# A nanobody against phosphohistidine phosphatase SixA

Target, SixA from Alcanivoracaceae: MRLYIVRHGEAESRASNDADRALTGRGRTGVAEIWQSLQRDGVQVARLVHSPYVRARQTAEVIGKYYPGVGLEACDLITPDDPVMPVIDWLADQPTLEGCVLVSHMPLVAALTGALAEGVSARIPFSVGTVACLDMEVAAVGGGRLIWTRSPG

Starting nanobody, numbered sequentially along the chain: QVQLVESGGGLVQAGGSLRLSCAASERIFSRYDMGWFRQAPGKEREFVAAIYRSNGYTDYADSVKGRFTISRDNNKNTISLQMNSLKPEDTAVYYCAAIPPDGNVDRRDDYDHWGQGTQVTVSS

Predicted structure:
Amino acid sequence: MRLYIVRHGEAESRASNDADRALTGRGRTGVAEIWQSLQRDGVQVARLVHSPYVRARQTAEVIGKYYPGVGLEACDLITPDDPVMPVIDWLADQPTLEGCVLVSHMPLVAALTGALAEGVSARIPFSVGTVACLDMEVAAVGGGRLIWTRSPG
Amino acid sequence: QVQLVESGGGLVQAGGSLRLSCAASERIFSRYDMGWFRQAPGKEREFVAAIYRSNGYTDYADSVKGRFTISRDNNKNTISLQMNSLKPEDTAVYYCAAIPPDGNVDRRDDYDHWGQGTQVTVSS
């Protein structure tokens, strides 16, 4: 089962509330270029799940342009400071992980990828807009393997 | 009030090592990600390393990967930069800085708080 863990695109440095920081024009372009290329390479998306933060939702909206008919789903469990294990428990409750995209934040994206992937070091780089592809056998610690990462630019 | 204070700078021969420290106020240390920047004479301040407050994940500039290690001590509210295999081009004023969580850690302009800097000089 192919699971995609995504850090949101480049966002503005400041807003009145951190959860309201929006993507920059560069951030939108970077996400679009990556996902246009991934779609061309045959990546299939069945679900777009994102943190409730504006920058994550906007990232999911950009991805969704390449997968018309896939709705966006907000998930409160994948904000920047959320723990890994509740996310894994949530993944274990899903009917399938195939084509599931999680749009989230540092440090959670790195911690989650490191926990799910067998034999992966804890130092997976996640610059803004990075996509990690995991091949999951089971939604558990060490239950999958890291296949590739792609970053904008 | 001063919220970030660097220490540990000095003169060292090429190939040597130094350890920089940055003491932060509890409010900054508990709420911000932190990093190190450096500025050589006549150059712009450039990113060196960052550490995330939630789980200790780190990012490094390519020029320092494998030689520098950033770390965090929650008991002392400090971050540190262990600098090994120092080169003359590492000569700069090193600044401790704090950025809101999940920010663009390599972007100087995104950091809200800066220390006064500590000089590191690497002689050939």
């Amino acid at each position: 089962m192919r699971l995609y863990i995504v850090r949101h695109g480049e966002a503005e440095s400041r807003a009145s509330n951190d959860a309201d920081r929006a993507l920059t024009g560069r951030g939108r372009t970077g996400v679009a270029e990556i996902w246009q290329s991934l779609q061309r390479d045959g990546v299939q998306v069945a679900r777009l799940v994102h943190s409730p933060y504006v920058r994550a939702r906007q990232t999911a909206e950009v991805i969704g342009k390449y997968y018309p008919g896939v709705g966006l789903e907000a998930c409160d469990l994948i904000t920047p400071d959320d723990p890994v294990m509740p996310v894994i428990d949530w993944l274990a409750d899903q009917p399938t992980l195939e084509g599931c995209v999680l749009v989230s934040h540092m440090p959670l994206v790195a911690a989650l990828t490191g926990a799910l992937a067998e034999g992966v070091s804890a130092r997976i780089p996640f610059s803004v807009g990075t996509v990690a592809c995991l091949d999951m056998e089971v939604a558990a610690v060490g239950g999958g393997r890291l296949i590739w990462t792609r970053s904008p630019g | 009030q001063v919220q970030l204070v660097e220490s540990g700078g000095g003169l060292v021969q090429a190939g040597g090592s130094l350890r920089l420290s940055c003491a932060a106020s509890e409010r900054i240390f508990s709420r911000y990600d932190m990093g190190w920047f450096r500025q050589a004479p006549g150059k712009e301040r450039e990113f060196v390393a960052a550490i995330y407050r939630s789980n200790g994940y780190t990012d490094y500039a390519d020029s320092v990967k494998g030689r520098f290690t950033i770390s965090r001590d929650n008991n002392k509210n400090t971050i540190s930069l262990q600098m090994n295999s120092l080169k003359p081009e590492d000569t700069a004023v090193y600044y401790c800085a704090a950025i809101p969580p999940d920010g663009n850690v390599d972007r100087r302009d995104d950091y809200d708080h800066w220390g006064q800097g500590t000089q590191v000089t690497v002689s050939s």

All structures and outcomes here are computed predictions, untested by experiment.

## CDR3 position 102 and the CDR2 loop

The first step mutates the binder's D to Y at position 102, and predicted affinity falls sharply. D102 forms salt bridges with the target's R7 and R55 and hydrogen bonds with its H8, H105 and M106 backbone. Tyrosine is bulky and uncharged, probably a poor match for this basic pocket, and the variant cannot be placed reliably.

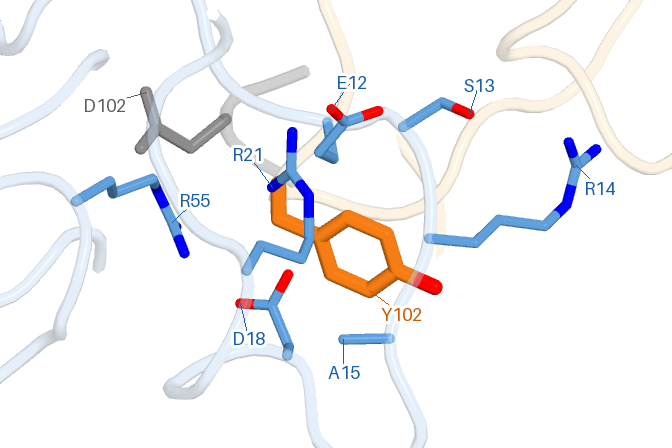
D to Y at position 102, overlaid on the earlier pose near target R14, R21 and R55, with the old side chain gray, the new orange and target residues blue. Only one of the repeated predictions is pictured each time, with dashes for its possible hydrogen bonds; only those that persist from model to model count as bonds in the text.

Next come S to N at position 54 and D to T at position 102. The pair badly underperforms in silico. No dependable pose emerges, so we cannot tell whether S54's hydrogen bond to target D81 or D102's salt bridges are the greater loss.

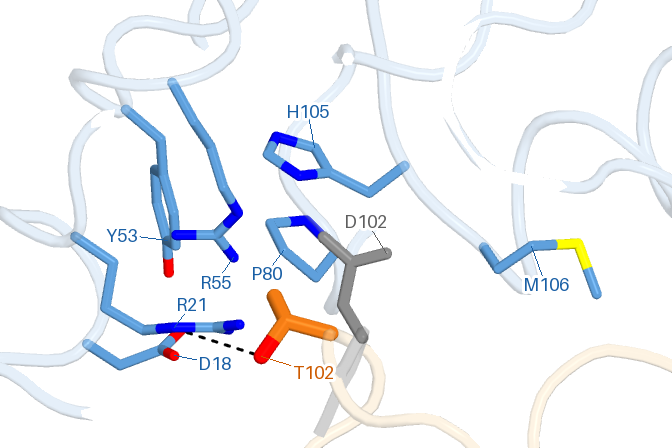
D to T at position 102, with target R21, R55 and H105.

Combining Y to P at position 57 with D to N at position 102 is predicted to be strongly deleterious. The binding mode is again uncertain. Asparagine keeps aspartate's shape without its charge, but proline also removes a ring that lies against target M106, A110 and A111, so either could be responsible.

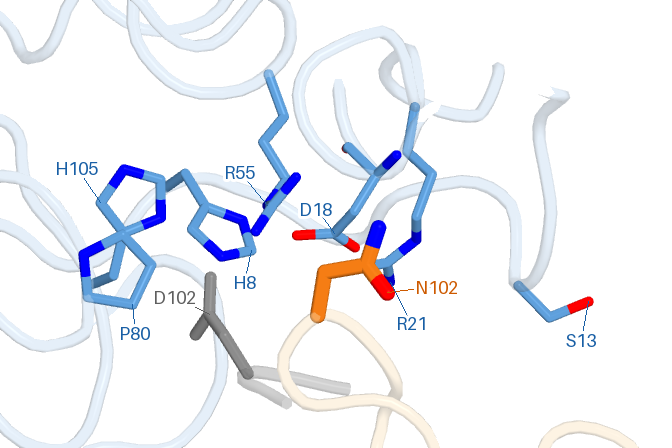
D to N at position 102, overlaid on the earlier pose near target H8, R55 and H105.

With G to N at position 56, predicted affinity rises, and the variant becomes the incumbent, the design that the next step builds on. Glycine has no steady contact, and asparagine only grazes target R123. The benefit may be indirect: the binder's N55 gives up packing on target P107 and gains a hydrogen bond to the D82 backbone.

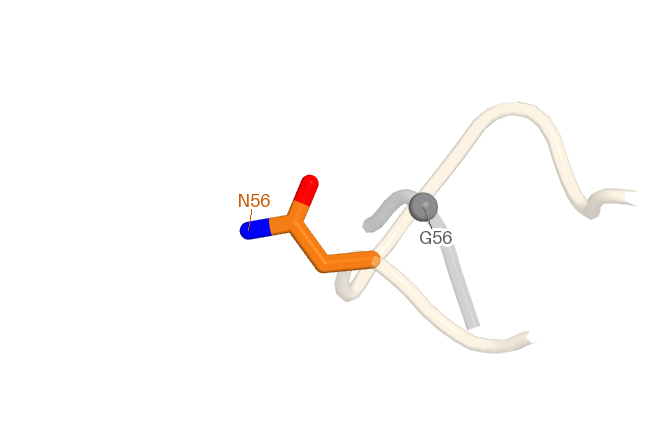
G to N at position 56, with the old binder overlaid on the new pose and no target residue close enough to draw.

Changing R to L at position 53 is predicted to impair binding severely. The binder's R53 forms a salt bridge with target D81, whereas leucine makes no lasting contact. N55 also loses its hold on target D82 and A111, suggesting that the charge pair helps seat the loop.

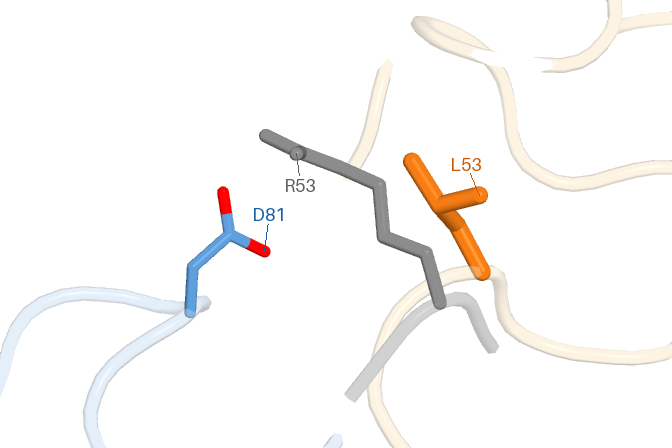
R to L at position 53, with target D81.

## CDR3 positions 103 and 108

This step pairs G to R at position 103 with R to P at position 108. It outperforms the incumbent in silico, and both mutations carry forward. R103 keeps glycine's backbone hydrogen bond to target R7, adds a salt bridge to D18 and a hydrogen bond to the S13 backbone, and packs against R21, despite the like charges of target R21 and R55. Elsewhere, the binder's D59 gains a salt bridge to target R123.

Position 108 makes no steady contact before or after. The contacts point to R103, but proline could help by stiffening the loop, and the two are never separated.

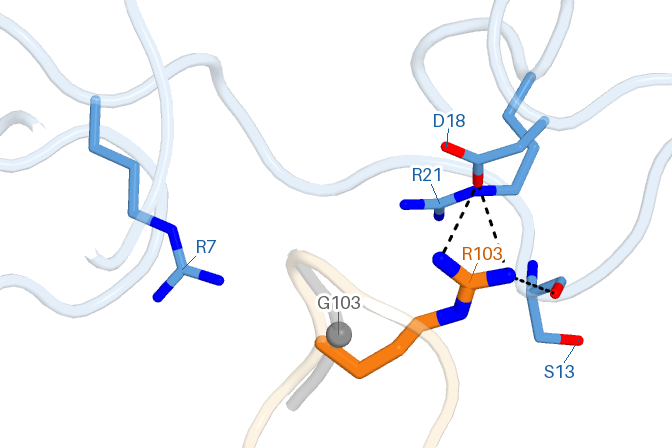
G to R at position 103, with target R7, S13, D18 and R21.

## CDR2 along the target's loops and helices

When R to K at position 53 accompanies N to D at position 55, predicted affinity is far lower. The incumbent's R53 pairs with target D81, and its N55 hydrogen-bonds to the backbone of D82 and V84. The variant has no trustworthy pose. Lysine keeps the positive charge, whereas aspartate cannot donate side-chain hydrogen bonds and may be repelled by target D81 and D82.

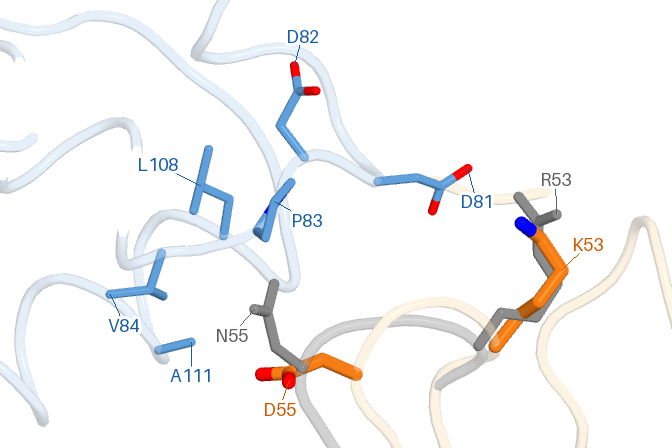
N to D at position 55 and R to K at position 53, overlaid on the earlier pose near target D81, D82 and V84.

Mutating Y to R at position 52 makes predicted affinity fall steeply. Arginine still lies against target M106 and P107, as tyrosine does, but the binder's N55 loses its hydrogen bonds to the D82 and V84 backbone. An aromatic ring probably suits this nonpolar patch better than a flexible, charged chain.

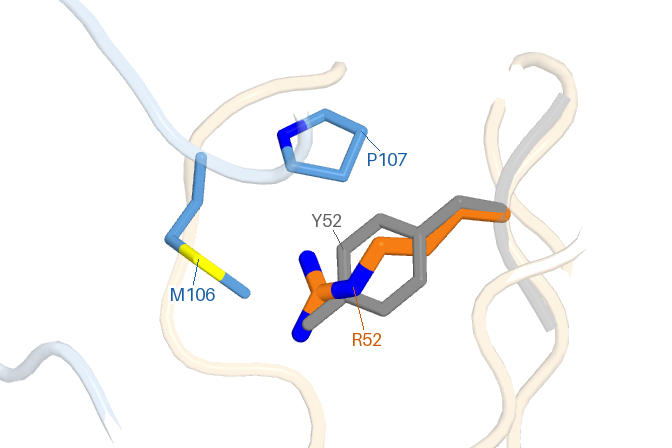
Y to R at position 52, with target M106 and P107.

N to R at position 55, together with D to Y at position 59, is predicted to be highly deleterious. The new arginine still touches target A111 but lacks asparagine's hydrogen bonds to the target backbone. Y59 rests on target P125 in place of the salt bridge to R123. Either polar loss could account for the result.

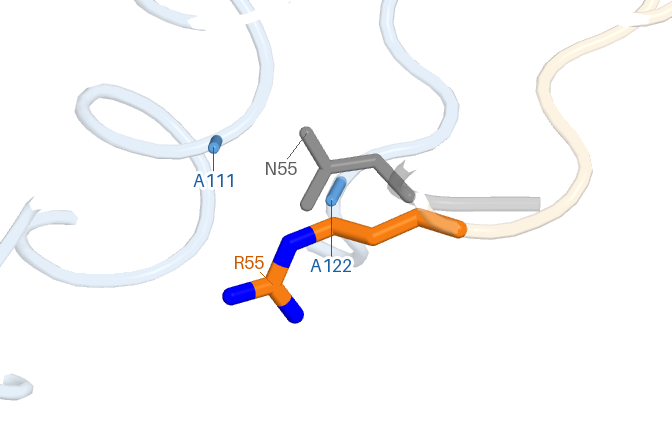
N to R at position 55, with the old binder overlaid on the new pose near target A111 and A122.

At the same sites, N to V at position 55 and D to E at position 59 underperform in silico, though less severely. E59 preserves the salt bridge to target R123. V55 packs against target P107 and A111 without asparagine's hydrogen bonds, and the binder's Y57 loses contact with M106 and P107. Position 55 is the likelier cause, though it is not isolated.

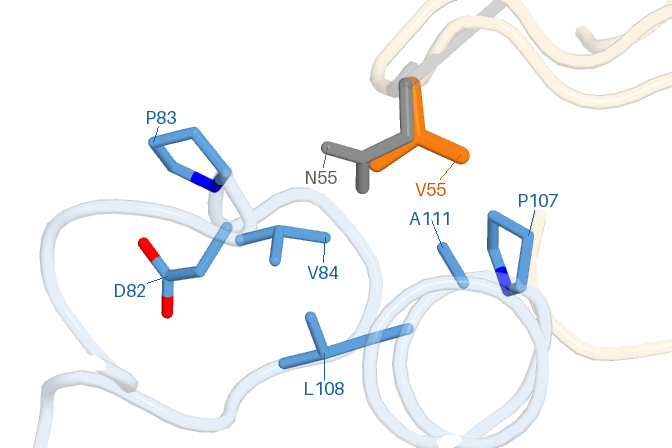
N to V at position 55, with target D82, V84, P107 and A111.

The next mutation, Y to V at position 57, is predicted to improve binding and joins the incumbent. Valine gives up tyrosine's contacts with target M106 and A110 while keeping P107, A111 and R123. The binder's R53 now packs against target D81, and S54 hydrogen-bonds to it. A smaller nonpolar side chain may let the loop settle more closely.

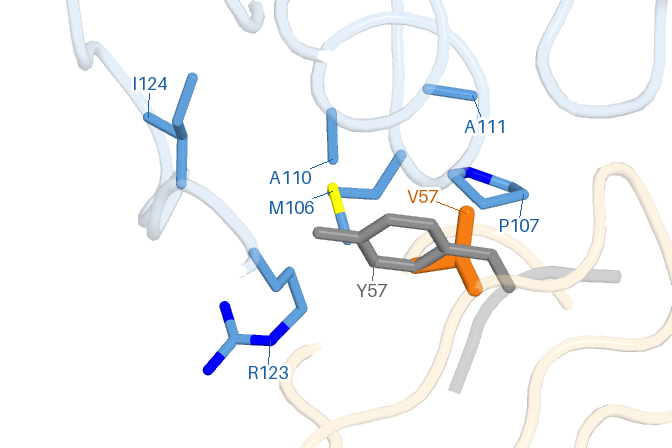
Y to V at position 57, with target M106, P107, A110, A111 and R123.

Predicted affinity is lower with R to A at position 53 plus T to V at position 58. Alanine cannot reach target D81, so the salt bridge disappears. V58 only brushes target R123, without the hydrogen bond made by T58's backbone. The charge loss echoes the leucine variant, though both mutations may contribute.

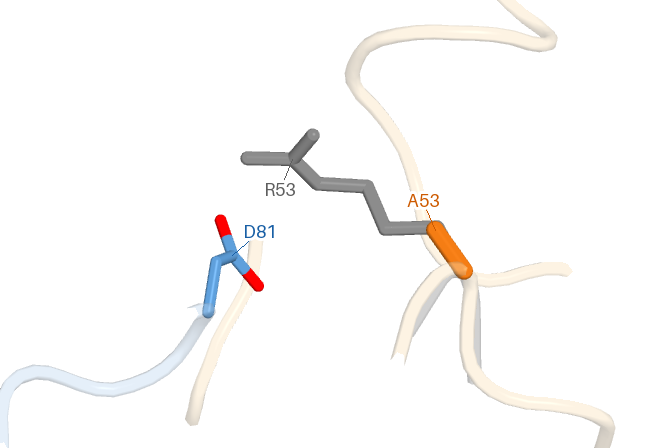
R to A at position 53, with target D81.

## The basic pocket

On its own, D to L at position 102 is predicted to impair binding drastically. Leucine is near aspartate in size but cannot pair with target R7 and R55 or hydrogen-bond to the histidines through its side chain. No reliable pose is found, as with every replacement tried here, which suggests that the pocket needs the carboxylate.

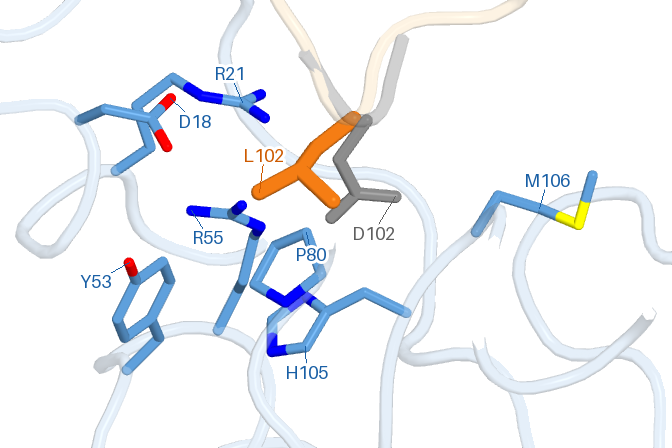
D to L at position 102, overlaid on the earlier pose near target R21, R55 and H105.

## CDR2 from D81 to R123 of the target

Y to L at position 52 with N to Y at position 55 underperforms by a wide margin in silico. L52 barely reaches target M106 and P107, which tyrosine covers. Y55 packs against target V84 and A111 but lacks the hydrogen bond to the D82 backbone, and the binder's S54 lets go of D81. The shares of the two mutations are unknown.

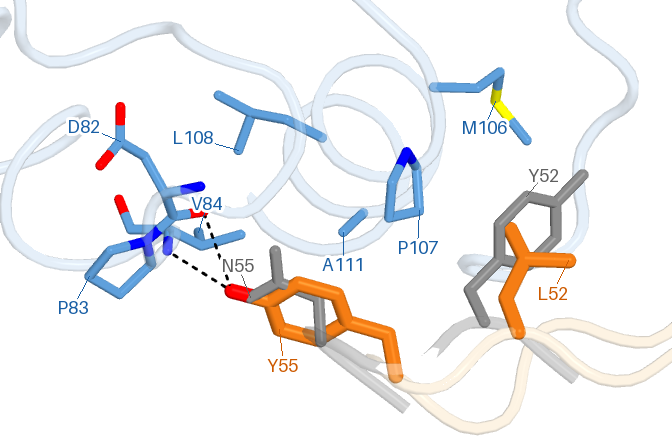
Y to L at position 52 and N to Y at position 55, with target D82, V84, M106 and P107.

Alone, R to K at position 53 is predicted to be neutral, and the incumbent keeps arginine. Lysine reproduces both the packing and the salt bridge with target D81, so the positive charge seems to be what matters. This implicates aspartate at position 55 in the earlier double mutant, although the background has since changed.

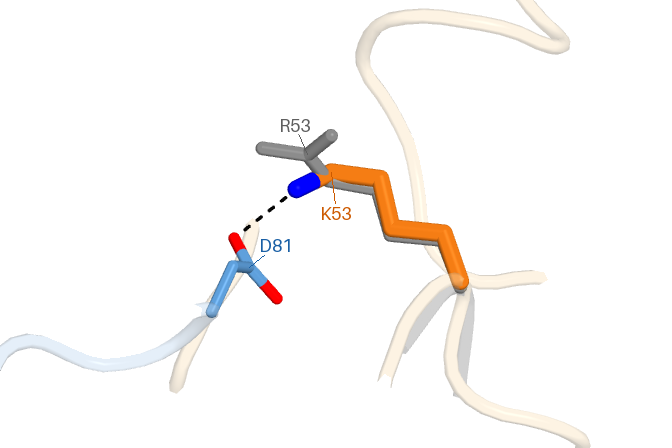
R to K at position 53, with target D81.

With T to S at position 58, predicted affinity is about the same, and threonine stays. S58 only skims target R123, without T58's backbone hydrogen bond, so that bond appears dispensable.

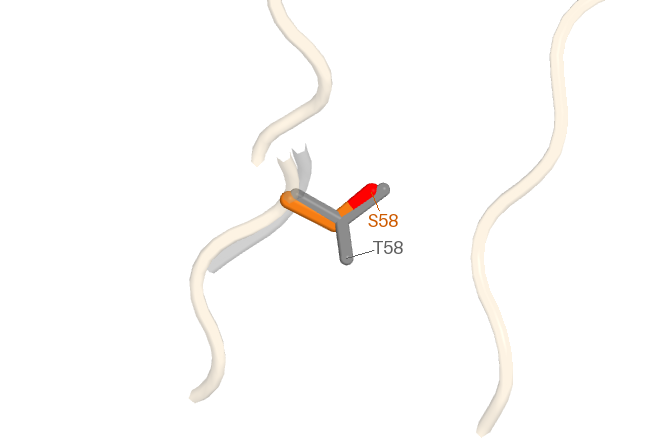
T to S at position 58, with no target residue close enough to draw.

## The whole interface

The best design carries G to N at position 56, Y to V at position 57, G to R at position 103 and R to P at position 108. Its predicted affinity is far higher than the starting nanobody's, and its interface is modelled with confidence.

Final sequence: QVQLVESGGGLVQAGGSLRLSCAASERIFSRYDMGWFRQAPGKEREFVAAIYRSNNVTDYADSVKGRFTISRDNNKNTISLQMNSLKPEDTAVYYCAAIPPDRNVDRPDDYDHWGQGTQVTVSS

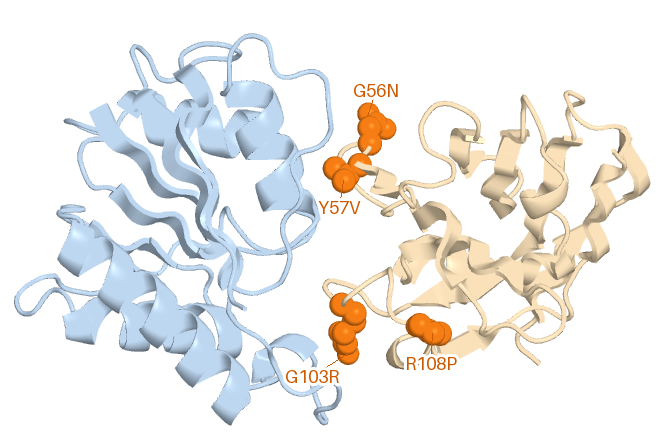
The final complex, with the target pale blue, the binder pale orange and side chains that differ from the start as orange spheres.

In CDR3, the predictions favor aspartate at position 102, facing target R7, R55, H8 and H105. Arginine at 103 reaches target D18, though its benefit is seen only alongside proline at 108.

In CDR2, they favor tyrosine at 52 against target M106 and P107, arginine or lysine at 53 against D81, and asparagine at 55 for the D82 backbone. Asparagine is preferred to glycine at 56, and compact valine to tyrosine at 57. Position 58 accepts threonine or serine, and an acid at 59 plausibly helps by pairing with target R123.

The predictions warn against removing the charge at 102 or 53 and against arginine at 52. They also caution against trading the hydrogen bonding of N55 for bulk, charge or nonpolar packing, although that evidence comes entirely from double mutants.